# Editing a minibinder against a Legionella nautarum YhgA-like protein

The target is a putative transposase from Legionella nautarum, a YhgA-like domain-containing protein, and the sequence used may be just one domain of it.

Target sequence: MLFKTKIGKKEAYLYILLEHQSSPDELMPFRLLKYLCNIMDNHLKSQKAKKLPLVYPLVIYHGKRKYPFSTNLSDLIDAPKELVDSYFLKPFQLMDLGQIDDKVLKQHAWSGVMEFALKHIFARDILPYLKEIADILHKLTLSGGRHYIEIVLQYLLERGELSDQSKFFSLINKEIFPDVGEKIMSLQNN

Starting minibinder: SEKERNKEKAKKFLIEVAKLAEKYMNPKDAEILIELIEIILSNDEFEPYEPESEDKDGNPIWKQL

In silico complex, binder last:
Amino acid sequence: MLFKTKIGKKEAYLYILLEHQSSPDELMPFRLLKYLCNIMDNHLKSQKAKKLPLVYPLVIYHGKRKYPFSTNLSDLIDAPKELVDSYFLKPFQLMDLGQIDDKVLKQHAWSGVMEFALKHIFARDILPYLKEIADILHKLTLSGGRHYIEIVLQYLLERGELSDQSKFFSLINKEIFPDVGEKIMSLQNN
Amino acid sequence: SEKERNKEKAKKFLIEVAKLAEKYMNPKDAEILIELIEIILSNDEFEPYEPESEDKDGNPIWKQL
């Protein structure tokens, strides 16, 4: 049963589930999450609200046997406990690449190249951005970073939008890897 | 009316839930739940719902009582 009320001017919900011992659900924490999300989503739609409502769940279990399952959603995750506890329902990790100046990304050498590629991957044409970093990529190949640069270029080819794929390979072969005999074979194997 | 009878049944149910919470729940957790129940019971405009069915993804479809 779901009880909708107000705390001051704010809508709030109490959800009470009655569960009998004949049908215990090991995935009850996940089922409750689905219900909470449904209640919150309906609230956002019907109220044009910008914030989620309070939703308090309670399970009342009926039976002679002790409730046999965990009440904690994190215990349902098939992974080491310490790993789960480090991230699950914590603030999500954010790399806000749009807040990092392109000049700073270009100065990061190895990491800056991948960060720059990720920042611009959704552009309508990635070719101008690849041209911007071609000299940096070339310098990194001279420092023994050829394999890493091939990974970055493969990412751009597979996920990026290209106006002219022939120009993309030409840029790679002429400016990034000027030795024509060492073409990027991994980019041609999708 | 049917809505008034359903609302009275819902109030009686919540009172029993509060009694169970006081008797069987950890005191700190029971205090939170009982306070929320008291807020609901003091509100003449609270709305009770039940899940009528579930969709194919397991999401509830709510019916107002």
């Amino acid at each position: 049963m779901l009880f909708k009320t107000k705390i001051g001017k704010k809508e709030a919900y109490l959800y009470i589930l009655l569960e009998h011992q004949s049908s215990p659900d090991e995935l009850m924490p996940f089922r409750l999450l689905k219900y909470l999300c449904n209640i919150m989503d309906n609230h956002l739609k019907s109220q044009k609200a910008k914030k989620l409502p309070l939703v308090y769940p309670l399970v009342i279990y009926h039976g002679k046997r002790k409730y046999p399952f965990s009440t904690n959603l994190s215990d349902l995750i098939d992974a080491p406990k310490e790993l789960v506890d480090s991230y699950f329902l914590k603030p999500f990790q954010l790399m806000d690449l749009g807040q990092i100046d392109d000049k700073v990304l270009k100065q990061h050498a190895w990491s800056g190249v991948m960060e720059f590629a990720l920042k611009h991957i959704f552009a309508r044409d990635i070719l101008p951005y690849l041209k911007e970093i071609a000299d940096i990529l070339h310098k990194l190949t001279l420092s023994g970073g050829r394999h890493y640069i091939e990974i970055v270029l493969q990412y751009l080819l597979e996920r990026g939008e290209l106006s002219d794929q022939s120009k993309f390979f030409s840029l790679i072969n002429k400016e990034i890897f000027p030795d024509v005999g060492e073409k990027i074979m991994s980019l041609q194997n999708n | 009316s049917e809505k008034e009878r359903n609302k009275e049944k819902a109030k009686k149910f919540l009172i029993e839930v509060a009694k169970l919470a006081e008797k069987y729940m950890n005191p700190k957790d029971a205090e939170i739940l009982i306070e929320l129940i008291e807020i609901i019971l003091s509100n003449d405009e609270f709305e009770p719902y039940e899940p009528e069915s579930e969709d194919k993804d397991g999401n509830p479809i709510w019916k107002q009582l």

All structures here are predicted, and every verdict on binding is computed from their interfaces rather than measured.

## E47Y + P60H

E47Y + P60H, applied to the starting design, yields a binder predicted to be looser. The binder's Glu47 sits in its first strand, where it pairs backbone to backbone with target Lys4, lies against that side chain and forms a salt bridge with it. Pro60, in the second strand, rests on target Tyr35 and Asn38.

The mutant cannot be placed with confidence, so we have no new contacts to read. Tyrosine gives up the negative charge, and histidine replaces a compact ring with a larger, polar one. Either could be responsible, and the starting design remains the current lead.

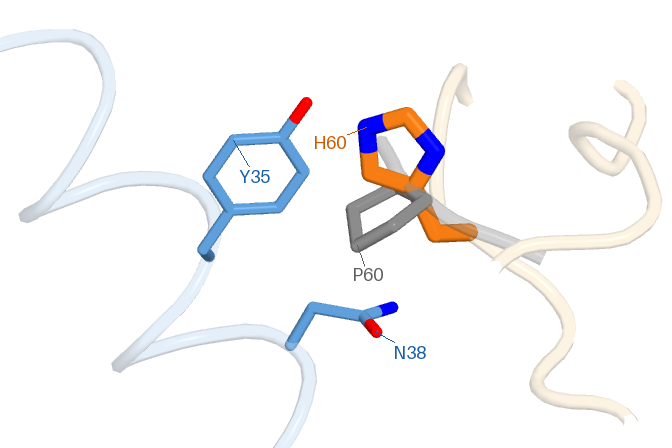
The P60H edit beside target Tyr35 and Asn38, with the old side chain in gray, the new one in orange and target residues in blue. Here and below, any dashes link polar atoms that lie close in one sampled model; the text counts only contacts that most of the models share.

## I39S

The I39S mutant is predicted to perform on par with the current lead. In the binder's second helix, Ile39 leans on target Ile7, whereas serine hydrogen-bonds to target Thr5 and the backbone of Lys6.

The effects spread. Binder Ile40 reaches target Phe3 and binder Glu50 engages target Met1, while binder Phe13, Leu36 and Asn43 lose their respective contacts with target Phe3, Leu14 and Thr5. The gains and losses seem to cancel, and the edit is not kept.

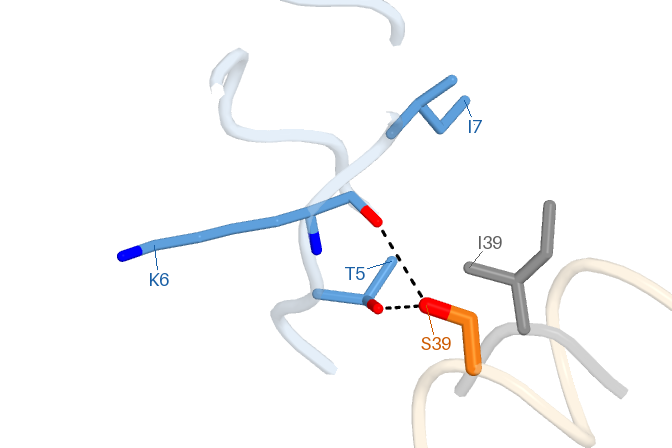
The I39S edit with target Thr5, Lys6 and Ile7.

## F46M

If F46M is introduced, the prediction is essentially no change in binding. Phe46, in the loop before the binder's first strand, sits against target Phe3. Methionine only grazes Phe3 and Lys4, and the neighbouring salt bridge from binder Glu47 to Lys4 disappears.

Apparently neither the aromatic contact nor that salt bridge is essential, which also makes lost charge alone a less convincing explanation for E47Y + P60H. Phe46 stays.

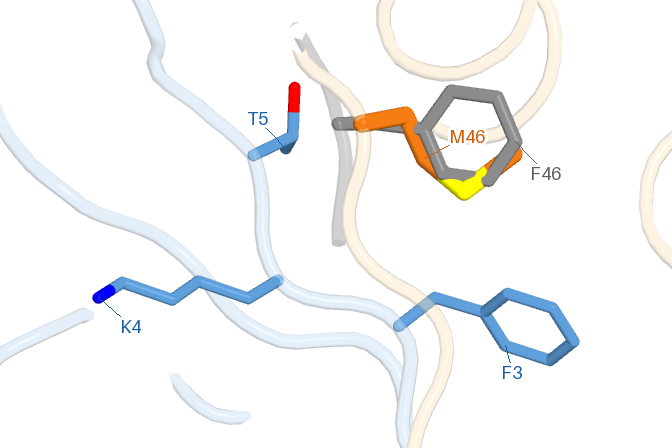
The F46M edit with target Phe3, Lys4 and Thr5.

## F13T

Once F13T is introduced, the modelled interaction holds at about the same strength. Phe13 projects from the binder's first helix across target Met1, Phe3, Ile16 and Leu18, while the much shorter threonine makes no lasting contact with the target.

Removing so much hydrophobic contact would normally cost something, and the contacts do not explain why it is tolerated. The current lead keeps Phe13.

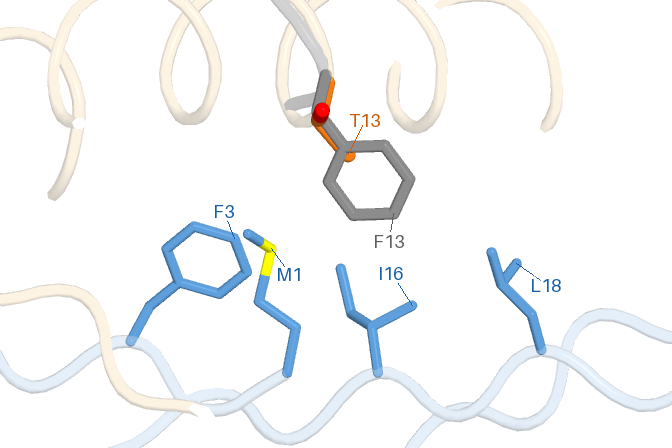
The F13T edit with target Met1, Phe3, Ile16 and Leu18.

## L14Y

For L14Y, the computed verdict is strongly detrimental. The binder's Leu14, next along the first helix, nestles against target Phe3. With tyrosine there, the prediction no longer settles on a reliable complex.

My inference is that the space suits a leucine but not a longer, rigid ring with a polar tip, which could disturb either the interface or the binder's own core. The edit is dropped.

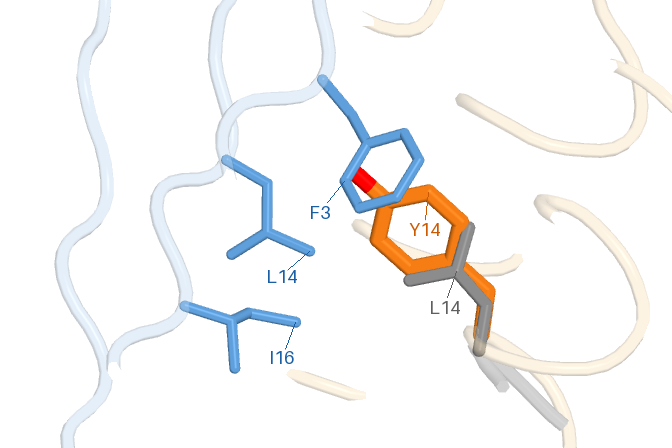
The binder's L14Y edit with target Phe3, Leu14 and Ile16.

## E54L

E54L yields a looser binder in the prediction. Glu54, in the binder's first strand, hydrogen-bonds to Tyr35 on a target helix, and the mutant's placement is too uncertain to show what leucine does there.

A leucine side chain cannot form hydrogen bonds, so losing this polar link is a plausible cause. Glu54 is retained.

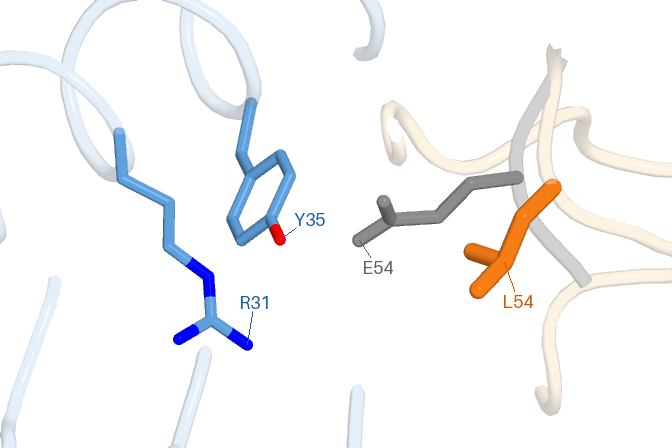
The E54L edit with target Arg31 and Tyr35.

## N43D

Against the target, the N43D mutant is predicted to perform better than the current lead. Asn43, in the loop after the binder's second helix, hydrogen-bonds to target Thr5. Aspartate keeps that bond and adds one to the backbone of target Lys6.

The side chains are nearly the same shape, but a carboxylate is a stronger acceptor, and its charge may suit this lysine-rich stretch of the target. Unlike Ser39, it reaches these residues without displacing other contacts, which may be why it helps. This mutant becomes the current lead.

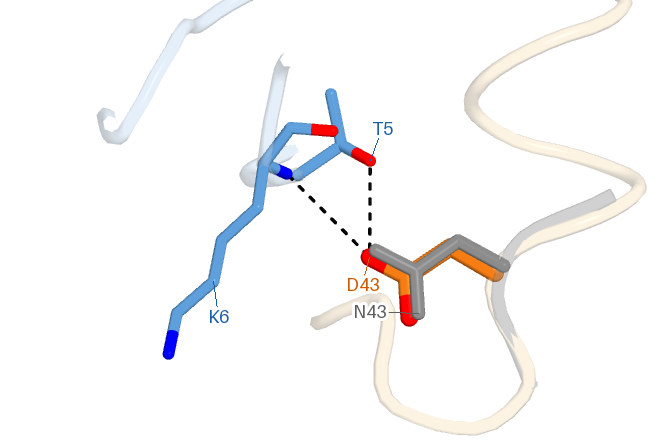
The N43D edit with target Thr5 and Lys6.

## Y49S

With Y49S, the predicted verdict is a severe impairment. Tyr49, in the binder's first strand, pairs its backbone with target Leu2 and lays its ring against Leu2 and Lys4. The serine mutant has no dependable binding mode.

Serine could in principle make the same backbone bonds, so the side chain is the likely issue. Tyrosine favors a strand conformation and covers the neighbouring target side chains, probably stabilizing the pairing. Tyr49 stays.

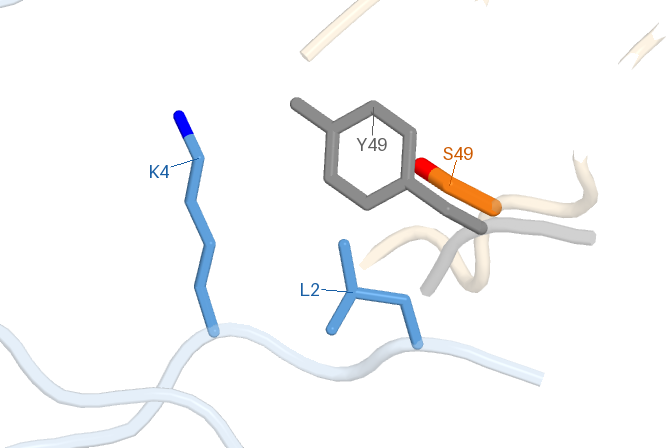
The Y49S edit with target Leu2 and Lys4.

## L33Q

Once L33Q is introduced, the modelled interaction weakens. Leu33, in the binder's second helix, fits against target Leu14, Tyr56 and Leu58, a hydrophobic patch on the target's strands. Glutamine holds on only to Leu58, and binder Leu36 also loses touch with target Leu14.

A polar amide is probably a poor match here, since burying it costs hydration with little in return. The edit is set aside.

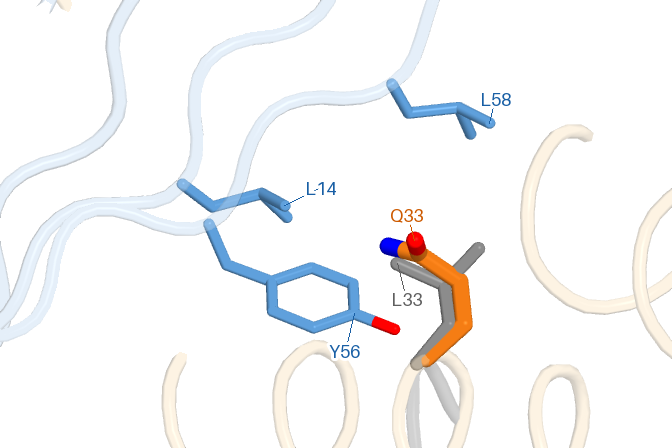
The L33Q edit with target Leu14, Tyr56 and Leu58.

## P51E

The computed verdict on P51E is beneficial. Pro51, in the binder's first strand, has no consistent contact with the target. Glutamate extends far enough to hydrogen-bond to target Tyr15 and lie against Tyr35.

The gain may come from that reach, or from removing a proline, which lacks a backbone NH and fits poorly in strands. The current lead now carries N43D + P51E.

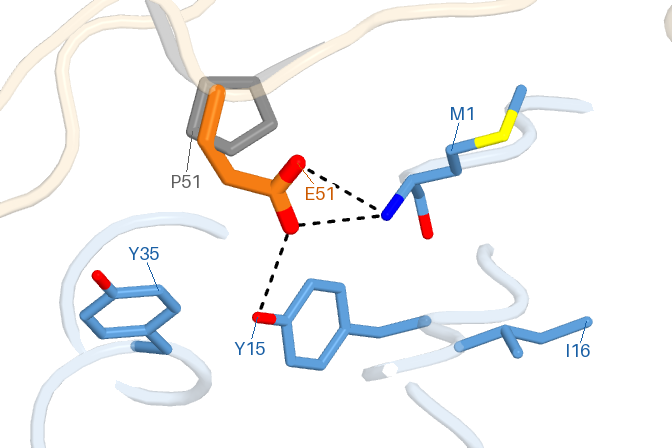
The P51E edit with target Met1, Tyr15, Ile16 and Tyr35.

## W62Y

Applied to the current lead, W62Y yields a binder expected to be looser. Trp62, in the binder's second strand, spans the target's strands and helix: it contacts Leu2, Tyr15, Tyr35 and Ile39 and hydrogen-bonds to Asn38. Tyrosine keeps only Leu2 and Tyr15. Binder Glu54 also loses its bond to Tyr35, and Pro60 comes away from Asn38.

Being aromatic is evidently not enough. The broader indole, with its NH donor, seems necessary to hold the helix side of the site, and Trp62 is kept.

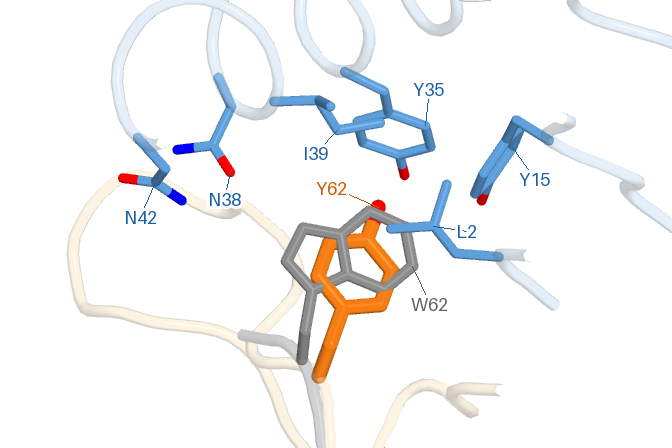
The W62Y edit with target Leu2, Tyr15, Tyr35, Asn38, Ile39 and Asn42.

## E54D + G58A

The E54D + G58A mutant is predicted to perform far worse than the current lead. Binder Glu54 supplies the hydrogen bond to target Tyr35, and Gly58, in the second strand, just brushes target Lys34 and Tyr35. No trustworthy arrangement emerges for the mutant.

Aspartate keeps the charge but may be too short to reach Tyr35, which would fit the result with E54L. Alanine could also crowd the target helix or strain a backbone that needs glycine. We cannot separate these effects, and neither edit is kept.

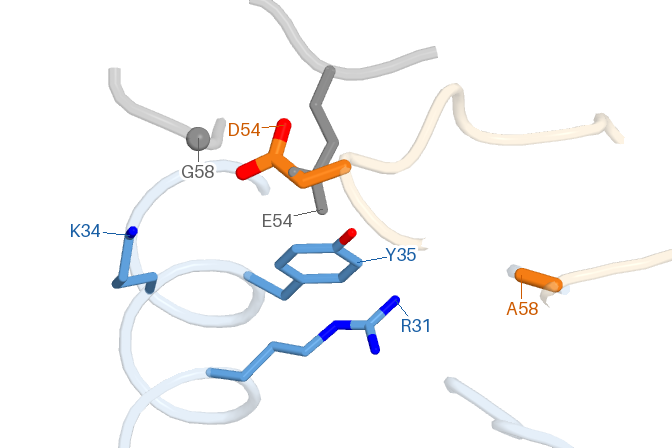
The E54D + G58A mutant laid onto the earlier design's pose, with target Arg31, Lys34 and Tyr35.

## N26D

If N26D is introduced, predicted binding stays about where it is. Residue 26 lies in the loop between the binder's helices and makes no steady contact with the target as either asparagine or aspartate.

This is the same substitution as N43D, but here the carboxylate has no target partner, which presumably explains the difference. Asn26 remains.

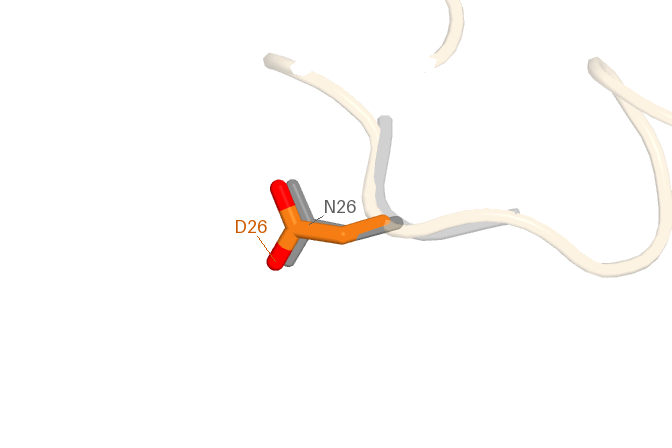
The N26D edit, with no target residue close enough to be drawn.

## P48L + S53G

With P48L + S53G, the modelled interaction strengthens. Both edits are in the binder's first strand. Leu48 rests on target Phe3, as Pro48 did, while position 53 stays clear of the target as either serine or glycine. Around Phe3, binder Ala10 and Ile40 move into contact and Phe13 moves out.

Leucine may fill this hydrophobic cluster better and relieve the strand of another proline, while glycine may let the backbone bend more easily. Neither edit is tested alone, so the credit belongs to the pair. Both join N43D + P51E in the current lead.

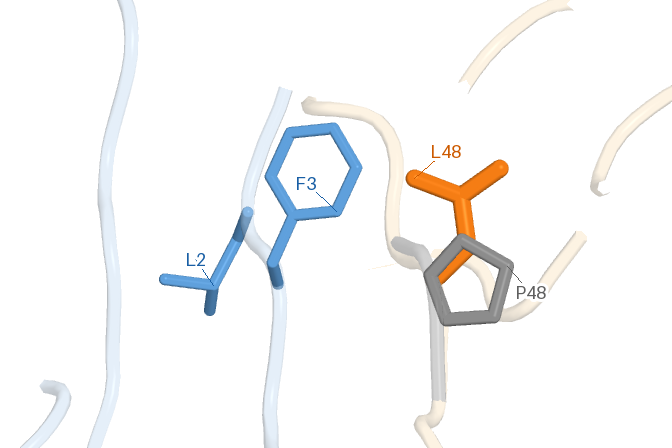
The P48L edit with target Leu2 and Phe3.

## D29N

The computed verdict on D29N is inconsequential. Asp29, early in the binder's second helix, only skims target Tyr56, and asparagine does the same.

Charge seems to matter little at such a peripheral position, and the current lead is unchanged.

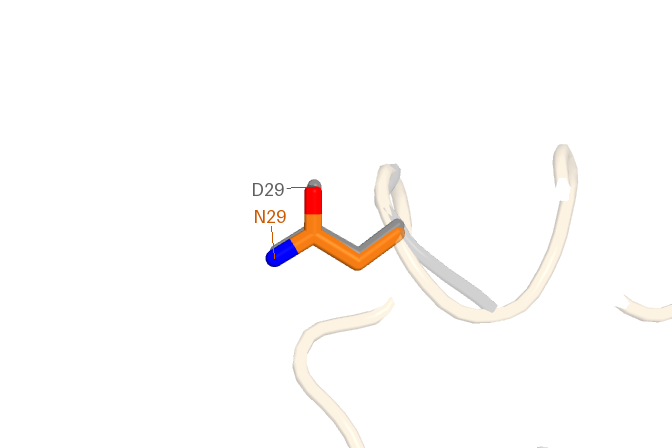
The D29N edit, with no target residue near enough to be shown.

## E51M

E51M yields a binder predicted to be roughly equivalent to the current lead. In that lead, binder Glu51 hydrogen-bonds to target Tyr15. Methionine gives up this bond and settles against target Tyr35, while binder Trp62 loses its own contact with that ring.

The earlier gain from P51E therefore need not depend on the charge or the hydrogen bond. What glutamate and methionine share is a long, flexible side chain and a backbone free of proline's constraints. Glu51 is kept.

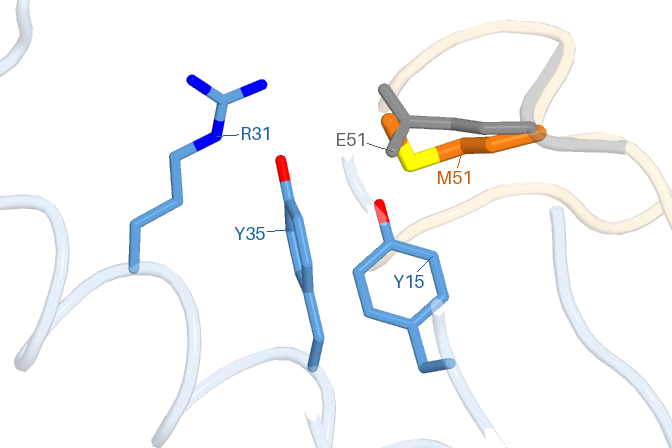
The E51M edit with target Tyr15, Arg31 and Tyr35.

## The final design

The best design overall carries N43D + P48L + P51E + S53G. It is predicted to bind far better than the starting design, with a confidently modelled interface.

Final sequence: SEKERNKEKAKKFLIEVAKLAEKYMNPKDAEILIELIEIILSDDEFELYEEEGEDKDGNPIWKQL

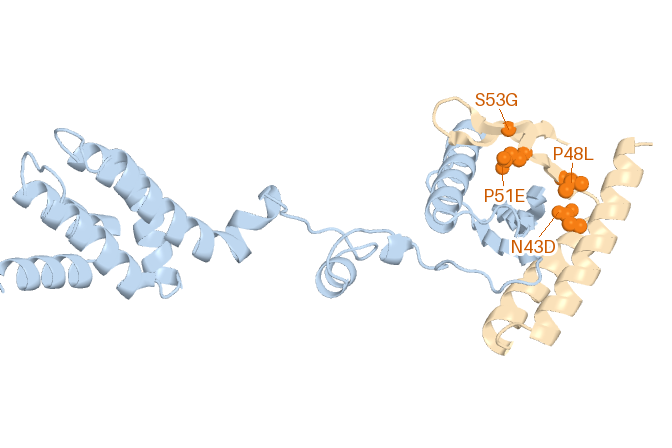
The whole final complex, with the target in pale blue, the binder in pale orange and the side chains that differ from the start as orange spheres.

## What this target wants from a binder

The predictions favor a binder strand that pairs with target Leu2 and Lys4, here through the backbones of Tyr49 and Glu47. Position 49 prefers a large side chain such as tyrosine to cover that pairing, and leucine at 48, together with glycine at 53, does better than the original pair. In the preceding loop, aspartate is favored at 43. Its bond to target Thr5 persists in the final model, although the one to Lys6 does not.

The hydrophobic face of the target's strands calls for well-fitted nonpolar side chains, notably binder Leu14 against target Phe3 and binder Leu33 against target Leu14, Tyr56 and Leu58. Binder Val17, Ile32, Leu36 and Ile40 complete that surface, though they are untested. Around target Tyr15, Tyr35 and Asn38, the predictions favor tryptophan at binder position 62, glutamate at 54 and a long, flexible residue at 51.

The changes to avoid are a bulky ring at binder position 14, a polar side chain at 33, a small one at 49, proline at 51, leucine at 54 and a smaller aromatic at 62. E47Y + P60H and E54D + G58A are disfavored as pairs. Binder positions 13, 26, 29, 39 and 46 each accept the substitution tried, with no predicted gain.